# Substitutions in an antibody Fv against a polyketide cyclase

The target is a polyketide cyclase from a Chloroflexota bacterium.

Target sequence: MGEHYEFTDVWTIPAGIDFAWRMVDDVASWPNWWPDYRFAEVVSDIKHGPGTRWHVKVKSDLPYTLDFNFTVLAHEPPGYVRTRVEGFFDGEIDWRLERLSSNQTRMTLHEQTETRWALINVTARLGGRWLLIRNHKSAMRRGEMGMKAALARGYMPPDLDGVPVG

Starting Fv: VH: EVQLVESGGGLVQPGGSLRLSCATSGFTFSKYWMSWVRQAPGKGLVWIGEVDPDGTLKNYTPSLKDQFTISRDNAKNTLYLQMNSLRAEDTAVYYCTRSPETIGLYLGKWFEYWGQGTLVTVSS VL: DIQMTQSPSSLSASVGDRVTITCRASQDIDFFLNWYQQKPGKAPKLLIYYASILESGVPSRFSGSGSGTDFTFTISSLQPEDIATYYCQQGWSEPVTFGQGTKLEIK

This is the structural model for those sequences.
């Protein structure tokens, strides 16, 4: 298969768990606050819960655009979602949210994936691995900063059925 | 044999619009990023923008973004450049180019295949 | 945006001379630097990609080197058919950008 990667990223968001959950759960809205996500659309008939699928395109620092799908495997609002990822990377990603206080949430993203493309895998084995790791860390940092910036500007994520909150 | 053939160039008055086409053959068009590059007479090469394989992502040189729209029709193996509000400085040869396949093998952007170019002249 | 600066802007040399053109990127682009030849009235032709890899069919007198921000293109022994304008181009990030070109003439 390809090179195996396992990442754990922790975000601390100065907002209640319901805000953080809605930001994570609505993948189609990620381009509104997560600049690395350049395109996202729902491709399943259902809009949330297990079986929901999104097609996404991601561009970070490295000179390629990632194309993949998420499929929801487990969905336990407001604290847990696990997805299958297929495309440039294959594997699983889960998010775990913990209420620290009424206005502070810890979000742990854990991903376990393999790269798909043979040339990128060869590059990763010969020293390019650190570039892929750095690229991931940059994307995650921009996600945390983007979510905090969205909160600061009063961004209101839409309802999963497309109805605006508030 | 990879072929890229631009068409639709010609004389247009300032403020006018024009749509260029690039007919492609010899490769699976829907697997490649495609770009437009222009060159004013006696000047250098300027990348206008690109569109990804399924047409959902587009990137442009920022100063040209409001004036040009790139699109593609994968059923017809054709790339398009819509040009609006044309000015004298838009006079150039316009080239269609193919970027490396994102599915498979290559990092980075280079342009191995170029069309012959089509001349657009913006003159009153 | 990544600016690409070529030097010199123009150059005259004799057949058989070693010719060197440089290209500087305004930020680190690793090895994602390409070189093109353009003859009058023709589309550009890719000569070198990844800073140093010759495209198929390109004569061995052409070479490239460098990484990071500073890159060099060399013709080891200039031939009459090498009259052209040469461009560098970064493939690291959008917008894709070219150097301003180096016009090469034979004395």
């Amino acid at each position: 298969m390809g090179e195996h990667y396992e990442f754990t990223d922790v975000w601390t968001i100065p907002a209640g768990i319901d805000f953080a959950w809605r930001m994570v759960d609505d993948v189609a809205s990620w381009p509104n606050w997560w600049p690395d996500y350049r395109f996202a659309e729902v491709v399943s008939d259902i809009k949330h819960g297990p079986g929901t699928r999104w097609h996404v395109k991601v561009k970070s620092d490295l000179p390629y655009t990632l194309d993949f799908n998420f499929t929801v495997l487990a969905h336990e609002p407001p604290g847990y979602v696990r997805t299958r990822v297929e495309g440039f990377f294959d594997g699983e990603i889960d998010w775990r949210l913990e209420r620290l206080s009424s206005n502070q949430t810890r979000m742990t993203l854990h991903e376990q994936t393999e790269t798909r493309w043979a040339l990128i895998n060869v590059t990763a084995r010969l020293g390019g691995r650190w570039l892929l790791i750095r690229n991931h860390k940059s994307a995650m940092r921009r996600g945390e900063m983007g979510m905090k910036a969205a909160l600061a500007r009063g961004y209101m994520p839409p309802d999963l059925d497309g109805v605006p909150v508030g | 044999e990879v072929q890229l053939v631009e068409s639709g160039g010609g004389l247009v008055q300032p403020g006018g619009s024009l749509r260029l086409s690039c007919a492609t053959s010899g490769f699976t068009f829907s697997k490649y990023w495609m770009s437009w590059v222009r060159q004013a007479p006696g000047k250098g090469l300027v990348w206008i923008g690109e569109v990804d394989p399924d047409g959902t992502l587009k990137n442009y040189t920022p100063s040209l973004k409001d004036q040009f729209t790139i699109s593609r029709d994968n059923a017809k193996n054709t790339l398009y450049l819509q040009m609006n509000s044309l000015r004298a400085e838009d006079t150039a040869v316009y080239y269609c180019t193919r970027s490396p396949e994102t599915i498979g093998l290559y990092l980075g952007k280079w342009f191995e295949y170029w069309g012959q170019g089509t001349l657009v002249t913006v003159s009153s | 945006d990544i600016q690409m600066t070529q030097s010199p802007s123009s150059l005259s040399a004799s057949v058989g001379d070693r010719v060197t053109i440089t290209c500087r990127a305004s930020q680190d682009i690793d090895f994602f630097l390409n070189w093109y030849q353009q003859k009058p009235g023709k589309a550009p032709k890719l000569l070198i990609y990844y800073a140093s890899i010759l495209e198929s069919g390109v004569p061995s007198r052409f070479s490239g080197s460098g990484s990071g921000t500073d890159f060099t293109f060399t013709i080891s022994s200039l031939q009459p058919e090498d009259i052209a304008t040469y461009y560098c181009q970064q493939g690291w990030s959008e917008p894709v950008t070219f150097g301003q070109g180096t016009k090469l003439e034979i004395k």

All structures and outcomes described here come from computation, and none has been measured in an experiment.

## Trial 1

The substitutions are G104L and L105M in CDR-H3 of the binder's heavy chain (HC; the light chain is LC, and each chain is numbered sequentially). HC Gly104 grazes target Trp117, while HC Leu105 has no consistent partner. Predicted binding is reduced, so the starting design remains the baseline. The variant cannot be placed reliably on the target. Losing glycine may restrict the loop, but either change could be responsible.

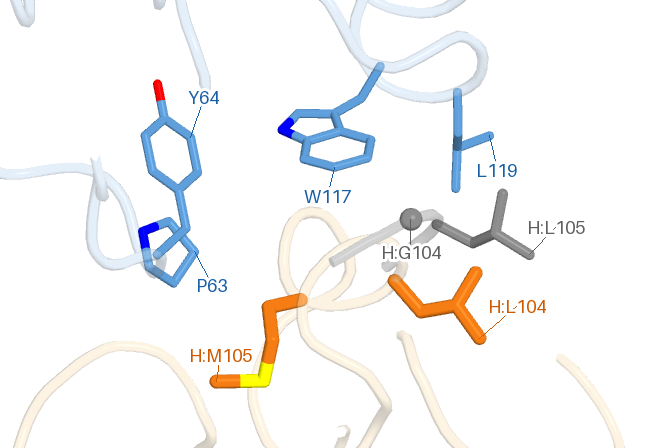
HC G104L and L105M are overlaid on the baseline pose near target Pro63, Tyr64, Trp117 and Leu119, with old side chains gray, new ones orange and target residues blue. These views use one predicted model apiece and draw its polar contacts as dashes; the text follows the consensus of the predictions, so the two can differ.

## Trial 2

HC L107Y comes with LC G91W. The leucine rests against target Tyr64, and the glycine, in CDR-L3, just reaches target Pro63. The calculation strongly disfavors the pair, and it is dropped. No dependable binding mode emerges, possibly because two added aromatic rings crowd the same target loop.

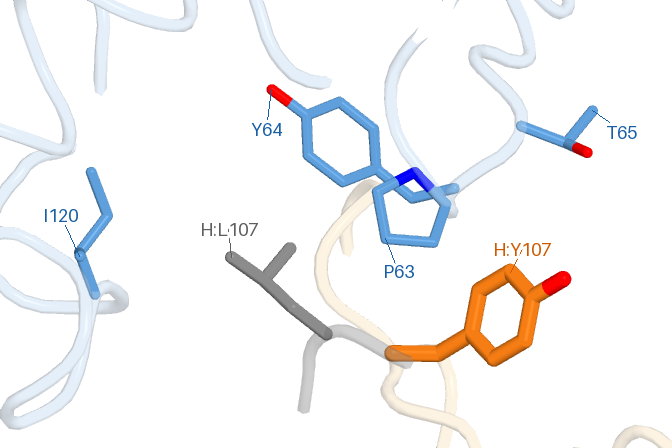
HC L107Y is shown with target Pro63, Tyr64, Thr65 and Ile120.

## Trial 3

HC Y106R in CDR-H3 and LC D30L in CDR-L1 replace residues that make no lasting contact with the target. This variant is predicted to bind much better and becomes the baseline.

The new side chains explain little: HC Arg106 has no regular partner, and LC Leu30 only brushes target Leu131. Nearby, however, HC Leu105 now lies against target Leu119 and Val122, and HC Leu107 reaches target Val122 and Leu126. The benefit may be indirect, through better seating of CDR-H3 on this nonpolar helical surface.

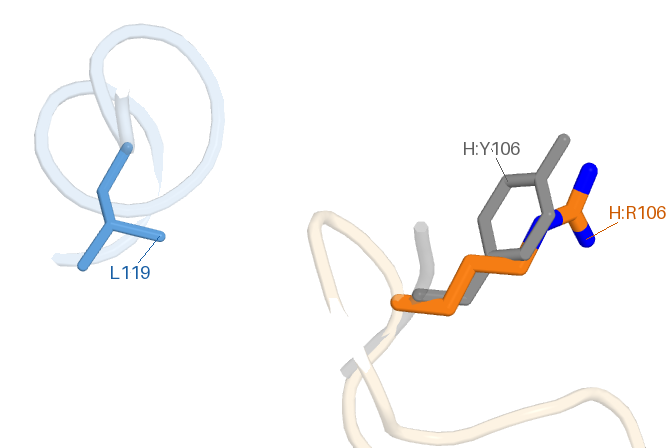
HC Y106R is shown with target Leu119.

## Trial 4

HC I103G removes a CDR-H3 side chain that contacts target Trp117, while LC W92F shrinks a CDR-L3 ring lying on target Leu62 and Pro63. Predicted binding is essentially unchanged, and the baseline is kept. HC Gly103 lets go of the target, and LC Phe92 retains only Pro63, but HC Leu105 picks up target Ala118. Either the lost contacts matter little or the effects offset each other.

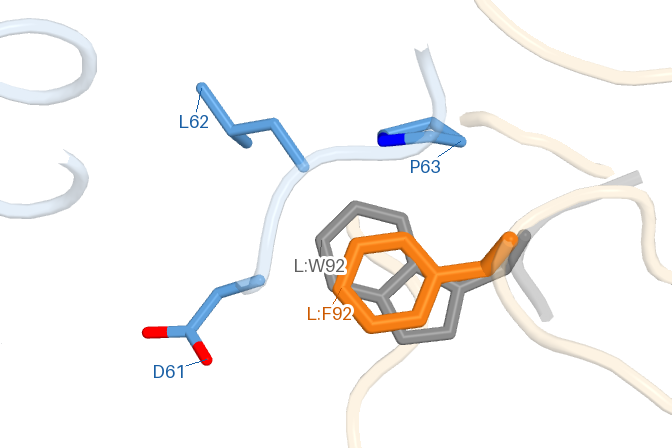
LC W92F appears beside target Asp61, Leu62 and Pro63.

## Trial 5

HC L107S and G108L alter neighbors in CDR-H3. Leu107 sits against target Tyr64, Val122 and Leu126, and Gly108 forms a backbone-to-backbone hydrogen bond with target Pro63. Predicted binding is sharply reduced, and neither is retained. The variant's position is uncertain. Serine plausibly gives up hydrophobic packing, while a side chain at 108 may hinder the close approach of the two backbones.

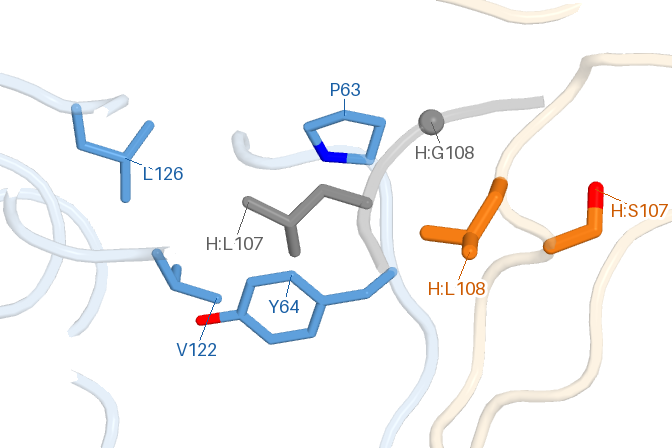
HC L107S and G108L are overlaid on the baseline pose with target Pro63, Tyr64, Val122 and Leu126.

## Trial 6

Here HC L57F accompanies LC W92F. HC Leu57, in CDR-H2, lies across target strand residues Arg38 and Lys57, and LC Trp92 covers target Leu62 and Pro63. The combination is predicted to bind far worse and is set aside. There is no trustworthy pose to inspect. Since W92F is tolerated in trial 4, suspicion falls on the rigid ring at HC 57, although that substitution is not tested alone.

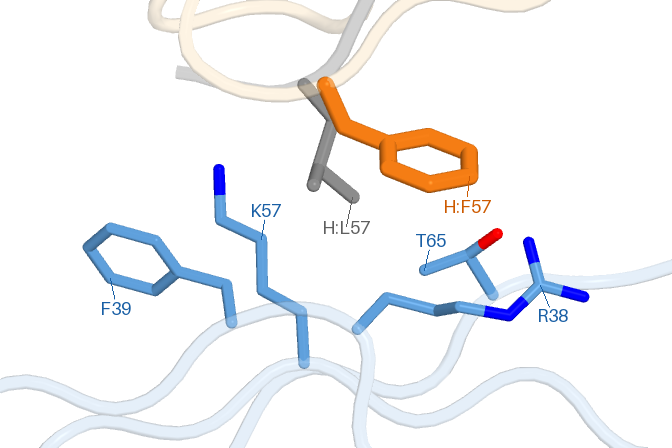
HC L57F is drawn among target Arg38, Phe39, Lys57 and Thr65.

## Trial 7

HC D54S is paired with LC I53L. HC Asp54, in CDR-H2, forms a salt bridge with target Lys57 but also sits near the negative charge of target Asp67. LC Ile53, in CDR-L2, skims target Arg125. The calculation disfavors the variant, so the baseline stands.

HC Ser54 hydrogen-bonds to Lys57, and LC Leu53 keeps the marginal contact with Arg125. The likely reading is that the salt bridge is worth more than relief from the nearby repulsion.

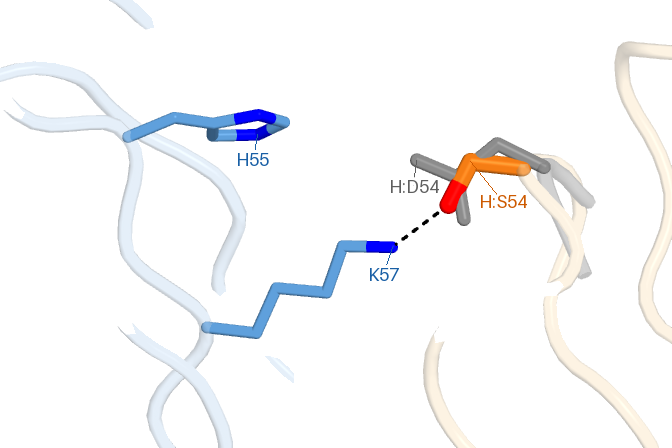
HC D54S is shown with target His55 and Lys57.

## Trial 8

HC L57I and L105S replace two leucines, the first touching target Arg38 and Lys57, the second target Leu119 and Val122. Predicted binding is reduced, and both leucines stay. HC Ile57 contacts only Lys57, while HC Ser105 exchanges side-chain packing for a main-chain hydrogen bond to the backbone of target Ala118. That bond apparently does not repay the packing lost across the two sites.

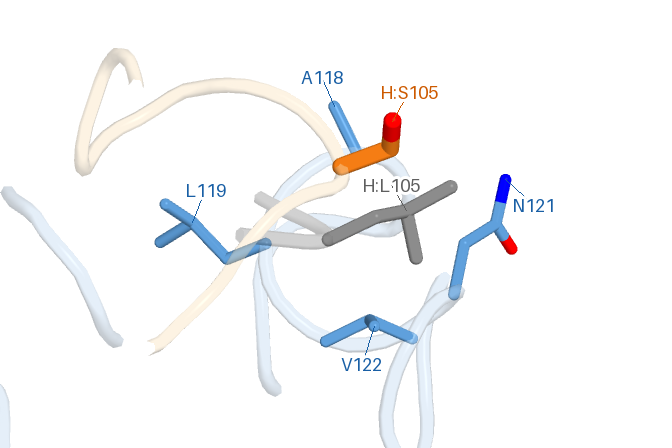
HC L105S appears with target Ala118, Leu119, Asn121 and Val122.

## Trial 9

HC I103V shortens the side chain resting on target Trp117, and HC G108Y replaces the glycine bonded to the backbone of target Pro63. This pair is heavily disfavored by the calculation and is discarded. Its placement is too uncertain to assign contacts. Because even glycine is tolerated at HC 103 in trial 4, the bulky tyrosine at 108 is the more probable cause.

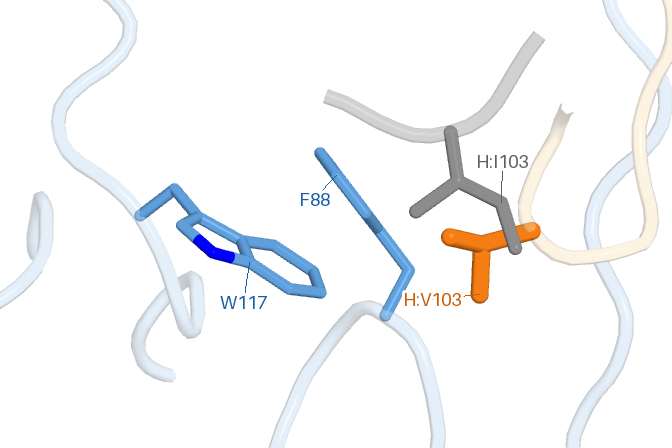
HC I103V is overlaid on the baseline pose beside target Phe88 and Trp117.

## Trial 10

The substitutions are HC L105V and LC Y50K. HC Leu105 contacts target Leu119 and Val122, while LC Tyr50, in CDR-L2, lies against target Arg125 and shares a backbone hydrogen bond with it. The variant is predicted to bind much worse, leaving the baseline in place. No convincing complex is found. Valine may be too short to reach the helix, and lysine would bring a positive charge close to the arginine.

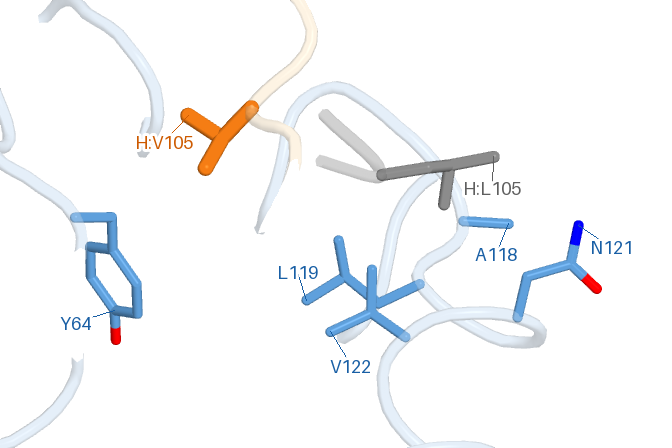
HC L105V is overlaid on the baseline pose with target Tyr64, Ala118, Leu119, Asn121 and Val122.

## Trial 11

HC K109N is combined with LC W92F. HC Lys109, in CDR-H3, has no persistent target contact, and LC Trp92 rests on target Leu62 and Pro63. Predicted binding is improved, and both substitutions join HC Y106R and LC D30L in the baseline.

HC Asn109 also lacks a stable partner, and LC Phe92 keeps only Pro63. The gains lie elsewhere: HC Leu107 meets target Arg125, LC Phe32 meets target Leu126, and LC Glu94 adds a salt bridge to target Lys59. Given the neutral result of trial 4, K109N may be helping, perhaps by removing positive charge from a binder that faces a basic surface. The smaller ring could also help the loops settle.

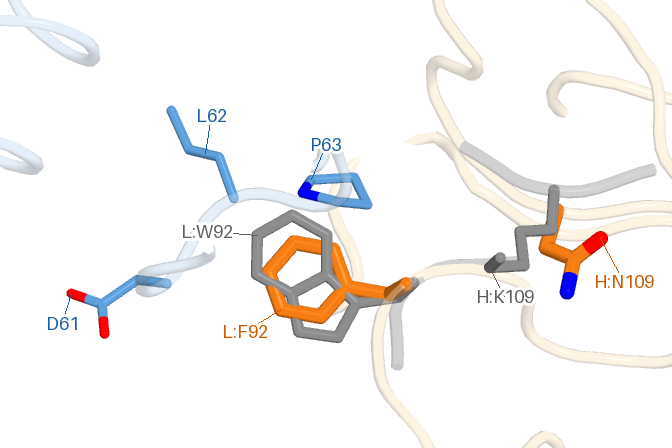
LC W92F and HC K109N are shown with target Asp61, Leu62 and Pro63.

## Trial 12

HC L57H comes with LC E94Y. HC Leu57 now contacts target Arg38, Phe39 and Lys57, and LC Glu94, in CDR-L3, forms salt bridges with target Arg38 and Lys59. Predicted binding is greatly reduced, and the pair is dropped. The pose is unresolved, but tyrosine cannot supply those salt bridges, and the more polar histidine may be a poor stand-in for leucine.

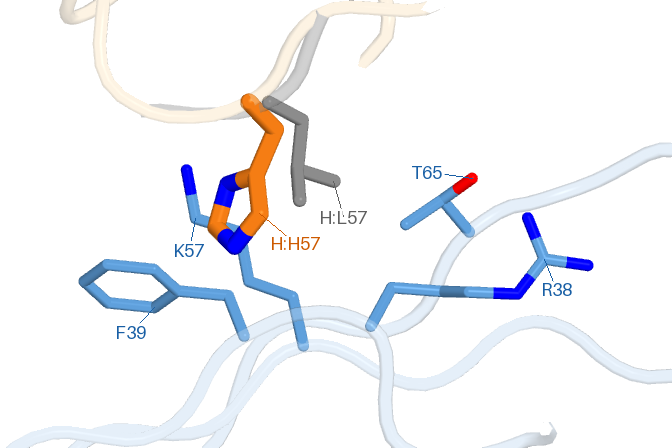
HC L57H is overlaid on the baseline pose among target Arg38, Phe39, Lys57 and Thr65.

## Trial 13

HC D52V replaces a CDR-H2 aspartate salt-bridged to target Lys57, and HC R106G replaces an arginine that now lightly touches target Pro63 and Tyr64. The calculation strongly disfavors this variant, so both residues are kept. With no reliable structure, the obvious suspect is the lost charge pair, although glycine might also loosen CDR-H3.

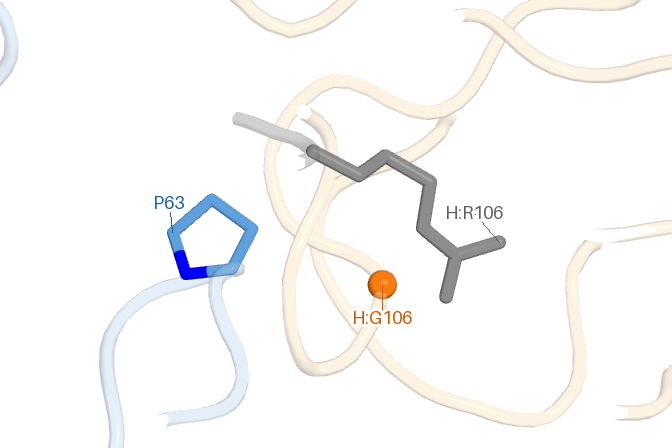
HC R106G is overlaid on the baseline pose near target Pro63.

## Trial 14

LC Y50W enlarges the ring against target Arg125, while LC F92L puts an aliphatic side chain in place of the ring on target Pro63. The variant is predicted to bind worse and is not carried forward.

LC Trp50 still lies on Arg125 and adds a backbone hydrogen bond, and LC Leu92 still meets Pro63. However, HC Leu107 loses its own contact with Arg125. Tryptophan may disturb the packing around this shared arginine, or leucine may cover the proline less well than a flat ring.

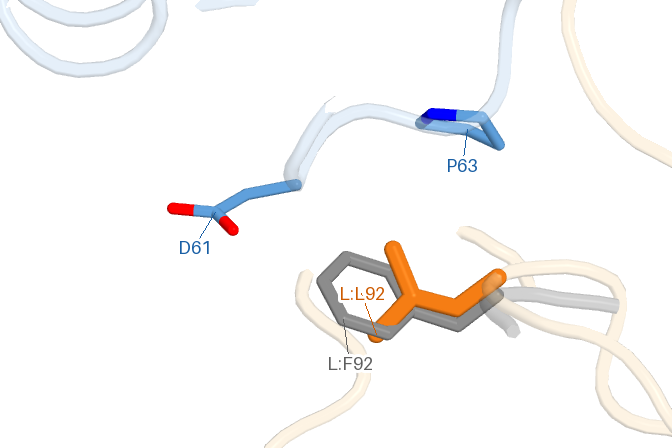
LC F92L appears beside target Asp61 and Pro63.

## Trial 15

The substitutions are HC L107F and G108T. In this baseline Leu107 touches target Pro63, Tyr64, Val122 and Arg125, and Gly108 maintains its backbone bond to Pro63. Predicted binding is reduced by a wide margin, and the baseline holds.

HC Phe107 keeps the leucine's partners except Arg125, while HC Thr108 loses the hydrogen bond and has no consistent contact. Together with trials 5 and 9, this suggests that position 108 needs glycine's small size or backbone freedom.

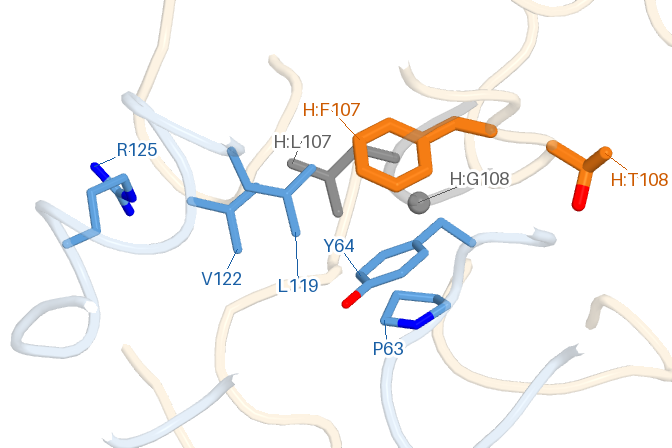
HC L107F and G108T are drawn with target Pro63, Tyr64, Leu119, Val122 and Arg125.

## Trial 16

LC F32R and F92I replace two rings that contact target Pro63, with Phe32, in CDR-L1, also reaching target Leu126. The pair is predicted to bind far worse and is not adopted. No well-defined pose results. Arginine probably brings charge into a nonpolar patch, while the proline loses both aromatic partners.

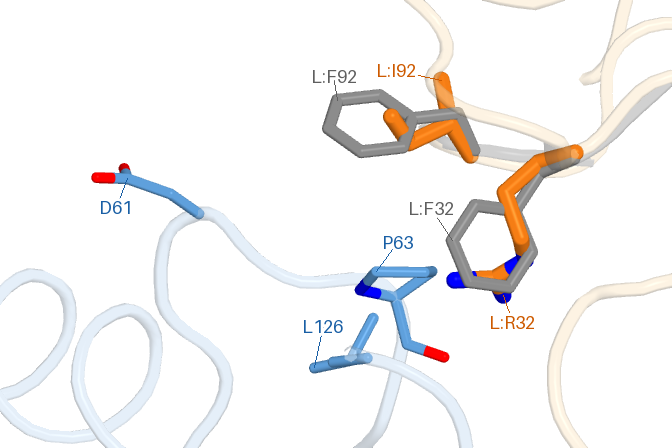
LC F32R and F92I are overlaid on the baseline pose with target Asp61, Pro63 and Leu126.

## The resulting design

The best design is that of trial 11, carrying HC Y106R and K109N with LC D30L and W92F. It is predicted to bind much better than the starting Fv, and its interface is modelled with confidence.

Final Fv: VH: EVQLVESGGGLVQPGGSLRLSCATSGFTFSKYWMSWVRQAPGKGLVWIGEVDPDGTLKNYTPSLKDQFTISRDNAKNTLYLQMNSLRAEDTAVYYCTRSPETIGLRLGNWFEYWGQGTLVTVSS VL: DIQMTQSPSSLSASVGDRVTITCRASQDILFFLNWYQQKPGKAPKLLIYYASILESGVPSRFSGSGSGTDFTFTISSLQPEDIATYYCQQGFSEPVTFGQGTKLEIK

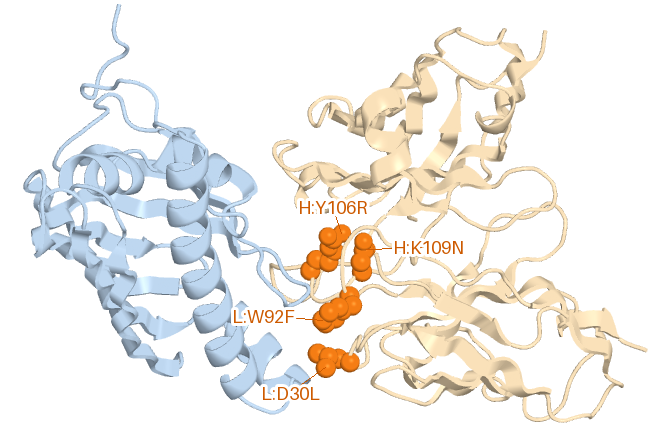
The whole complex shows the target in pale blue and the binder in pale orange, with side chains that differ from the start as orange spheres.

## What this target wants from a binder

Because substitutions always come in pairs here, preferences at single positions are inferences. The predictions favor a close, nonpolar fit around target Pro63 and Tyr64: glycine at HC 108 for the backbone hydrogen bond, leucine at HC 107, and phenylalanines at LC 32 and 92, the latter also accepting tryptophan. HC Leu105 and Leu107 link this loop to the helical surface around target Val122, while LC Phe31 and Tyr50 lie against target Arg125.

At the target's basic patch, the predictions favor acidic partners: HC Asp52 and Asp54 for target Lys57, and LC Glu94 for target Arg38 and Lys59, with leucine at HC 57 alongside. HC Trp33 and Thr56 also make contacts but are never varied.

The calculation argues against removing those acids, adding bulk at HC 107 or 108, shortening HC Leu105, or placing positive charge at LC 32 or 50. Predicted gains come from pairs involving peripheral positions, HC 106, HC 109 and LC 30, which keep the central chemistry while other binder residues make fuller contact.